The target was the His-Xaa-Ser system protein HxsD, from Enterobacterales.

Target sequence: MNRLTLQKEQYSISVIRQSLYWMTSITEWTLTEKDTTYEVSFKDCNDDTLFQFNRLLNDYTLREQIDIKTRDIRSSIMSKVLASIDERLSQ

Starting binder: SGEEEEEEEEELEELREAAEELLSFIKELYEEIKEFAEKRGIEGAMEKVGKKLKQYKEELEKVKSAEEAIEVISALFKLLDYLVSLI

In silico complex, binder last:
């Protein structure tokens, strides 16, 4: 009732901690790491608390996925730009 | 000078391809975010992104030098930063 089990294969610790940061203003919480799961307990665990926490989990998961894809493209494109700049400077 | 012209043309084509790759990525991300733009109250900002995508696509078609291609790439990075900030 006051505990939520999160699979490690679905959620990174970064996503969970960022989501819990915002939950601090709403309720006290604890986070426990197990073998394959994280367990989150909320002191005031109700439908609104769970709704807000799940919203945060979804938002931070989306941000993490976008950050990964964005990082890759930035690195790829910048590498090509820097190569062009180096060629012009060496002429 | 024939070697210099071939190297410049090859460099420009590589940068055009890089710019096109970046543009395509931004457009794909734009379409993903657009699906929930109303829910987030960012429809106006998304309209601006769409106009900028069209503008930069047209500018890229007119690029004639590596320097111009790099300027478009820089503008596209700024647009990507803006788009990501809306999430």
């Amino acid at each position: 009732m006051n505990r939520l089990t999160l699979q490690k294969e679905q959620y990174s610790i970064s996503v969970i901690r960022q989501s819990l940061y915002w939950m601090t203003s709403i309720t006290e919480w604890t986070l426990t790491e197990k073998d394959t799961t994280y367990e989150v307990s909320f002191k005031d665990c109700n439908d609104d608390t769970l709704f807000q926490f799940n919203r945060l989990l979804n938002d931070y998961t989306l941000r993490e996925q976008i950050d990964i894809k964005t990082r890759d493209i930035r690195s790829s494109i910048m590498s090509k730009v820097l190569a062009s700049i180096d060629e012009r400077l060496s002429q | 000078s024939g070697e210099e012209e071939e190297e410049e043309e090859e460099e420009l084509e590589e940068l055009r391809e890089a710019a096109e790759e970046l543009l395509s990525f931004i457009k794909e991300l734009y379409e993903e975010i657009k699906e929930f733009a109303e829910k987030r109250g960012i429809e106006g900002a998304m309209e601006k992104v769409g106009k900028k995508l069209k503008q930069y696509k047209e500018e890229l078609e007119k690029v004639k030098s590596a320097e111009e291609a790099i300027e478009v790439i820089s503008a596209l990075f700024k647009l990507l930063d803006y788009l990501v900030s809306l999430i």

All structures and binding outcomes here were predicted from models of the complex, not measured.

## Design 1: E7A

The E7A swap was predicted to be neutral for binding. It removed a negative charge from the binder's first helix, near the target's E87, and left an alanine grazing target Q91. That repulsion apparently cost little, and the starting binder remained the parent.

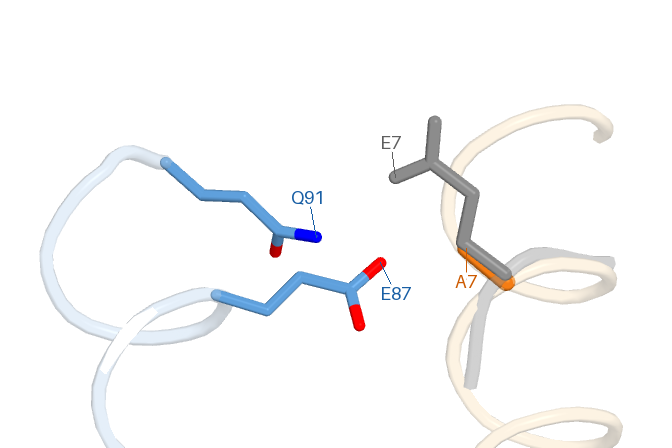
E7A near target E87 and Q91, with the old side chain gray, the new one orange and target residues blue. The close-ups each come from a single predicted structure, whose polar contacts are dashed; some don't hold up in repeat predictions, and the text doesn't count them.

## Design 2: F25D

Carrying F25D, the binder was predicted to bind better than the parent. Midway along helix 1, phenylalanine had rested against target K69, T70 and I73. Aspartate kept only I73, while binder L29 reached K69, and binder E14 replaced E11 in hydrogen bonding to target S84. An acid may suit the positively charged neighborhood, but no new salt bridge appeared to explain the gain. This became the parent.

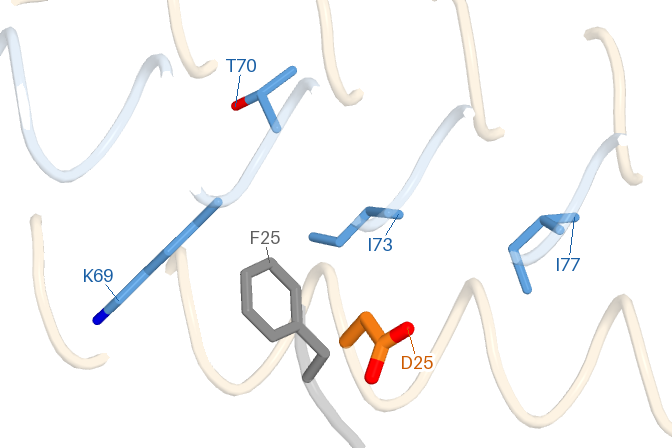
F25D with target K69, T70, I73 and I77.

## Design 3: I87L

With I87L, the binder performed like the parent in the model. At the binder's C-terminal tip, both residues touched target R63 and I66 and made a backbone hydrogen bond to R63. The two greasy isomers seemed interchangeable, and I87 stayed.

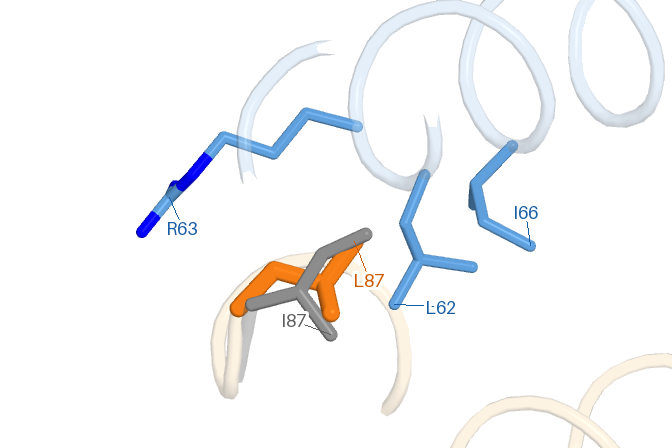
I87L with target L62, R63 and I66.

## Design 4: E7R

Once E7R was introduced, predicted binding became neither tighter nor weaker. Arginine lay against target Q91, as glutamate had in the parent. Reversing the charge found no acidic partner, and the swap was dropped.

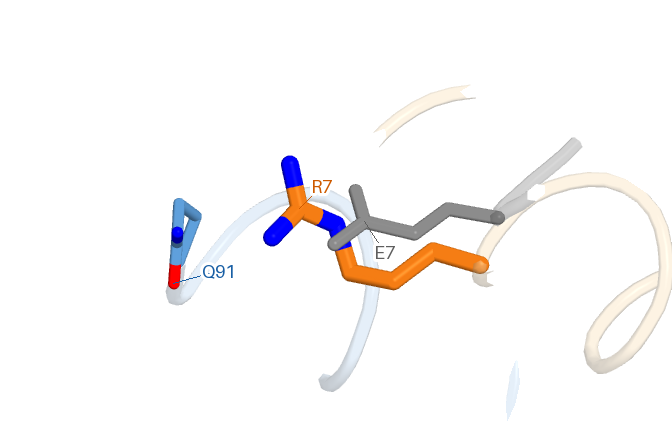
E7R beside target Q91.

## Design 5: K39R+R40K+V84A

The K39R+R40K+V84A variant was a stronger predicted binder than the parent. Late in helix 1, K39 had lacked a lasting contact, whereas R39 formed a salt bridge with target D59, despite nearing target R55. Binder R40 had sat close to the positive target R63, while K40 only brushed D59.

On helix 3, the smaller A84 still touched target T70, and binder L80 gained target I73. Better charge placement or a closer fit could have helped; all three swaps entered the parent together.

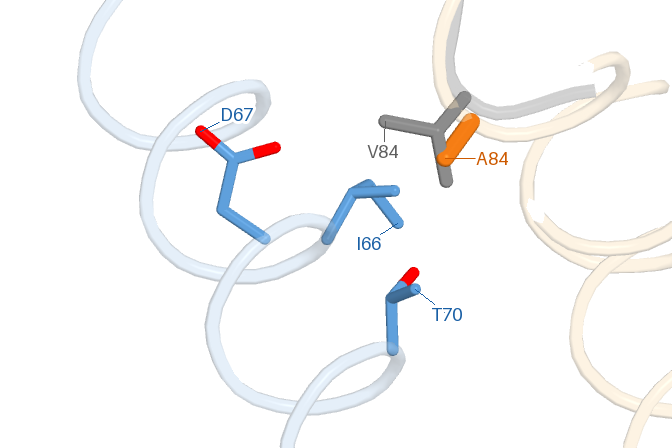
V84A with target I66, D67 and T70.

## Design 6: E10K

E10K left predicted affinity as it was. Binder E10 had no consistent partner, and lysine formed a salt bridge with target E87, while binder A84 lost target T70. Exposed ion pairs compete with water, which may explain the lack of benefit. The parent stood.

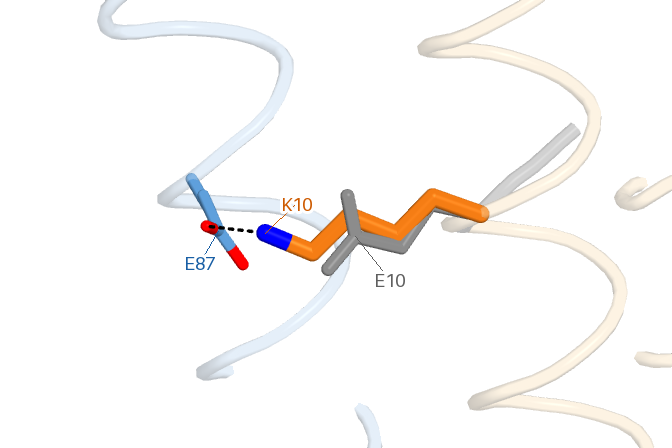
E10K beside target E87.

## Design 7: E7A+D25F+I87V

The E7A+D25F+I87V combination was computed to be neutral. Binder A7 lost touch with the target, the restored F25 regained target K69, and V87 added target I66 to L62 and R63. Binder E14 lost its hydrogen bond to target S84. Either another swap offset the phenylalanine's return, or aspartate's advantage depended on context. None was kept.

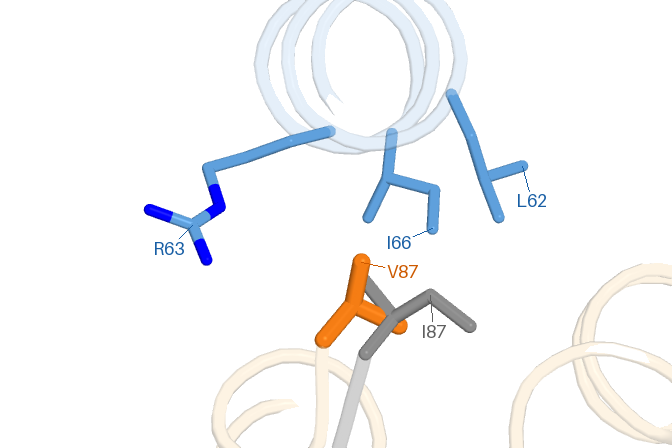
I87V with target L62, R63 and I66.

## Design 8: E14T+E32L+I87D

Carrying E14T+E32L+I87D, the binder was predicted to bind far worse than the parent, and its position on the target shifted. T14 lost glutamate's hydrogen bond to target S84. L32 traded a salt bridge with target K69 for nonpolar contact with K69 and L62. D87 let go of target L62 and R63, plausibly because a charge suits that greasy spot poorly. Any of these could have contributed, and all were discarded.

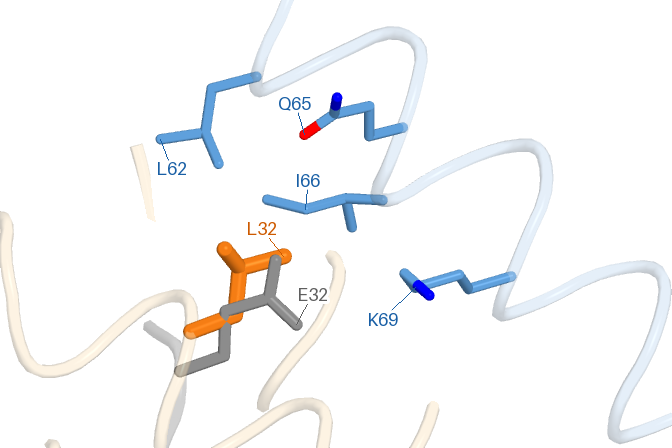
E32L with target L62, Q65, I66 and K69.

## Design 9: E11L+F36H+I87V

With E11L+F36H+I87V, the binder outperformed the parent in the model. L11 gave up a salt bridge to target R88 but nestled against target S84, I85 and R88, while binder E10 and E14 took over the charge pairing. H36 met target L62 as phenylalanine had, and V87 again added target I66.

Covering nonpolar surface while neighbors satisfied the arginine is an appealing explanation, though no swap was tested alone. This became the parent.

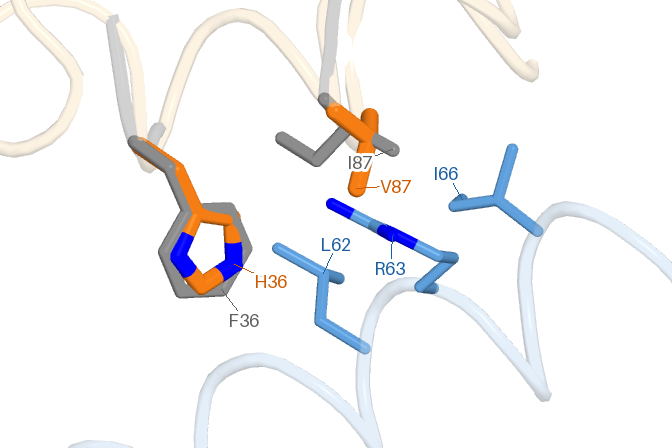
I87V and F36H with target L62, R63 and I66.

## Design 10: E14A+D25F+A84L

Once E14A+D25F+A84L was introduced, predicted binding became far weaker, with no reliable bound arrangement. Alanine could not supply E14's bonds to target S84 and R88, and bulkier residues replaced D25 and A84, beside target I73 and T70. Since F25 had been tolerated before, crowding by L84 or the loss of E14 seemed likelier causes. The parent stood.

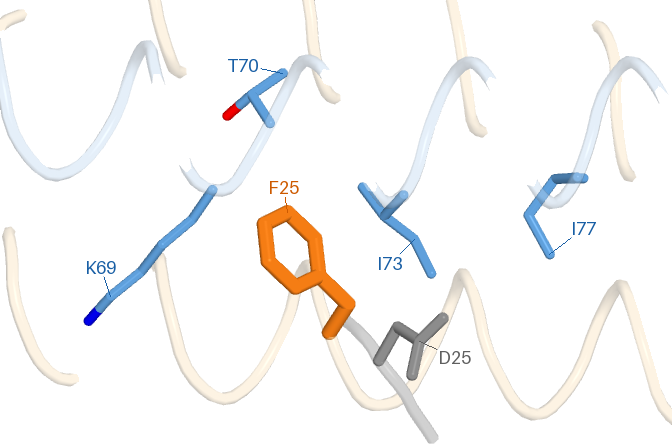
D25F with target K69, T70, I73 and I77.

## Design 11: L80F

The L80F variant was a far weaker predicted binder than the parent, and the model could not place it with confidence. On helix 3, leucine had fitted against target T70 and I73. A rigid aromatic ring was probably too large for that space, so L80 stayed.

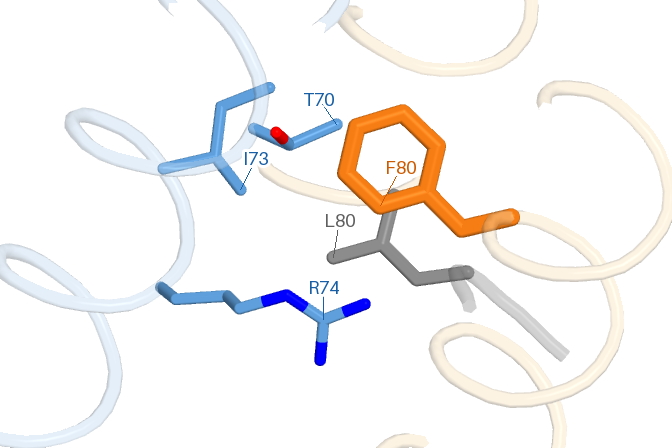
L80F with target T70, I73 and R74.

## Design 12: E7M

E7M left expected affinity unchanged. Methionine lay along target R88 and Q91, which glutamate had only skimmed. Extra contact at this edge seemed worth little, and the swap was dropped.

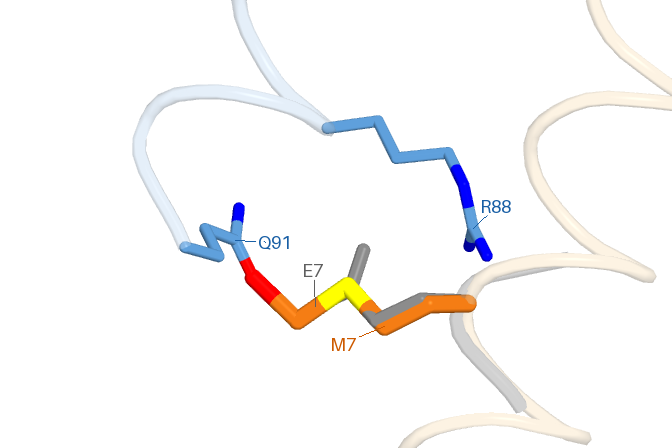
E7M with target R88 and Q91.

## Design 13: E14D+E32N+K40N

The E14D+E32N+K40N swaps were predicted to hurt binding. The shorter D14 lost the hydrogen bond to target S84 and the salt bridge to R88, yet stayed near the negative target E87. N32 lost the salt bridge to target K69, and N40 lost a faint contact with target D59. These polar losses probably added up, and the parent stood.

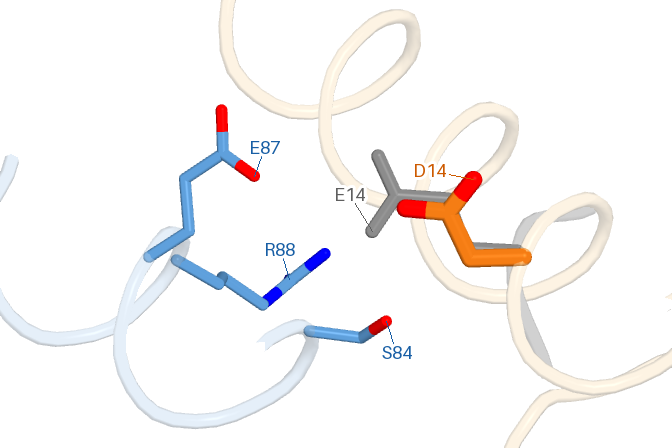
E14D with target S84, E87 and R88.

## Design 14: E7N

Carrying E7N, the binder was predicted to bind like the parent. Asparagine turned a glancing contact with target Q91 into a hydrogen bond, while binder E8 replaced E10 and E14 as the partner of target R88. The nearby acids seemed able to cover for one another. E7 stayed.

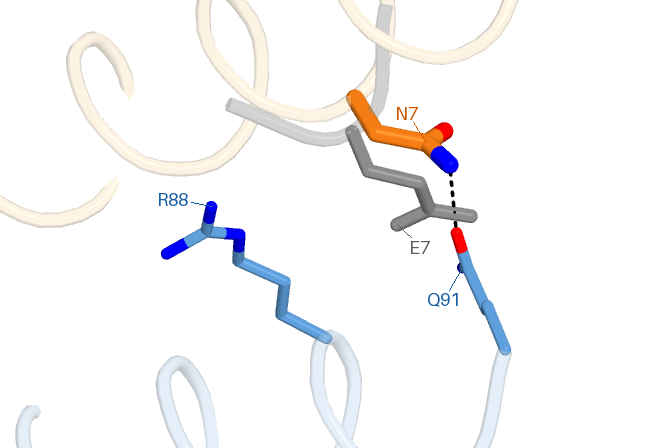
E7N with target R88 and Q91.

## Design 15: E14D+I70V+A84P

With E14D+I70V+A84P, the binder underperformed the parent in the model. D14 kept its hydrogen bond to target S84 this time, but again missed R88. V70 lost a light touch on target I85, and P84 contacted target I66 instead of T70. Binder R39 also lost its salt bridge to target D59. Proline may have distorted the end of helix 3, though its effect was not isolated. None was kept.

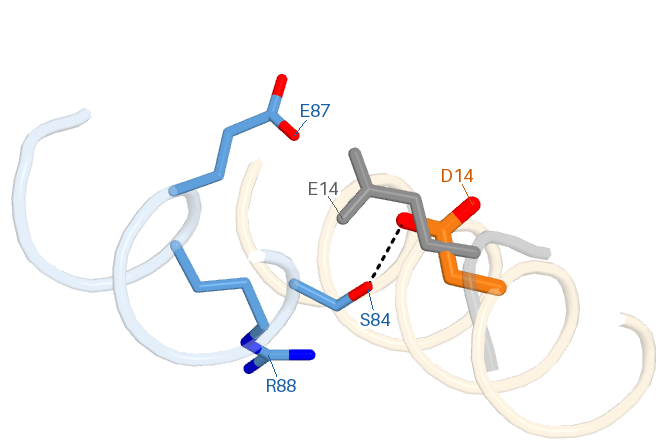
E14D with target S84, E87 and R88.

## Design 16: E21D

Once E21D was introduced, predicted binding became neither tighter nor weaker. The shorter acid on helix 1 lost contact with target I77 but kept the salt bridge to target K80, suggesting that the extra reach was dispensable. The parent stood.

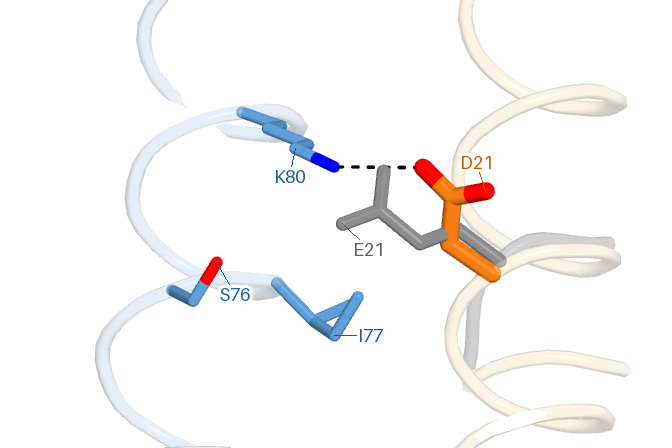
E21D with target S76, I77 and K80.

## Design 17: E7F+L11M+E14K

The E7F+L11M+E14K variant matched the parent in predicted binding. F7 leaned on target R88 and Q91, while M11 kept R88 but lost target S84 and I85. K14 exchanged glutamate's bonds to S84 and R88 for a salt bridge with target E87, and binder E8 paired with R88. Gains and losses may have balanced, and the swaps were not kept.

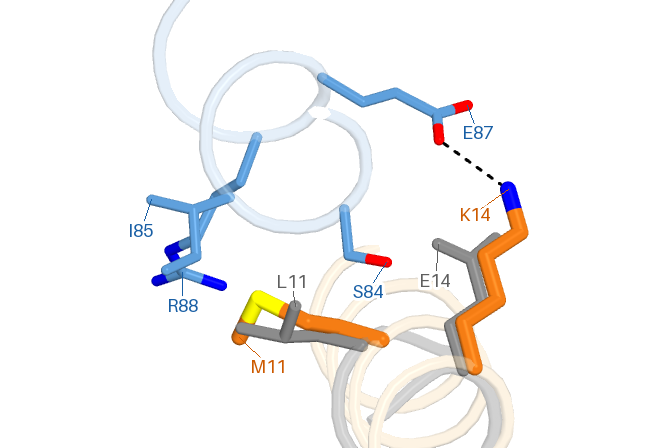
E14K and L11M with target S84, I85, E87 and R88.

## What the predictions favored

Design 9 was the best overall, predicted to bind far better than the start and with a confidently modeled interface. It carried E11L+F25D+F36H+K39R+R40K+V84A+I87V.

Final binder: SGEEEEEEEELLEELREAAEELLSDIKELYEEIKEHAERKGIEGAMEKVGKKLKQYKEELEKVKSAEEAIEVISALFKLLDYLASLV

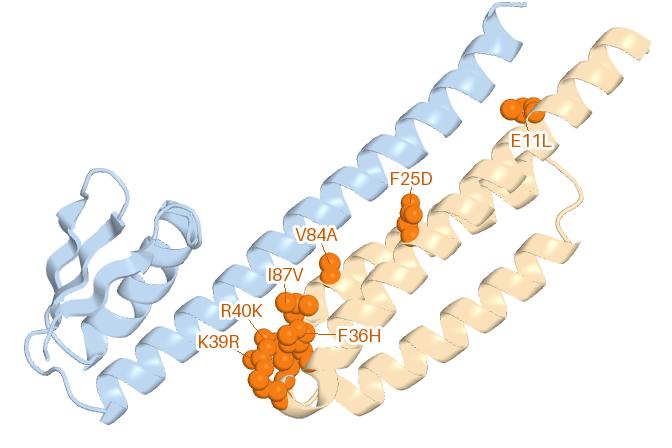
The final complex, with the target pale blue, the binder pale orange and side chains changed from the start as orange spheres.

The predictions favored a nonpolar strip along the target's helical face. Binder L11, L15, L22 and F77 covered target I85, V81, I77 and M78. Binder L29, I33, H36 and V87 covered target I66 and L62, while L80 and A84 sat against target T70. Several of these were never varied, so their support came from contacts alone.

Charged residues flanked the strip: binder E10 and E14 paired with target R88, E21 with K80, E32 with K69, D81 with R74, and R39 with D59. Binder position 14 fared best with a long charged side chain, and position 25 with aspartate, though phenylalanine was tolerated in one combination. Position 87 accepted valine, leucine or isoleucine, and position 7 was indifferent to everything tried.

The clearest thing to avoid was an aromatic ring at binder position 80. With less certainty, because the swaps came in groups, the predictions also disfavored leucine or proline at 84, aspartate at 87, short residues at 14, and removing the acid at 32.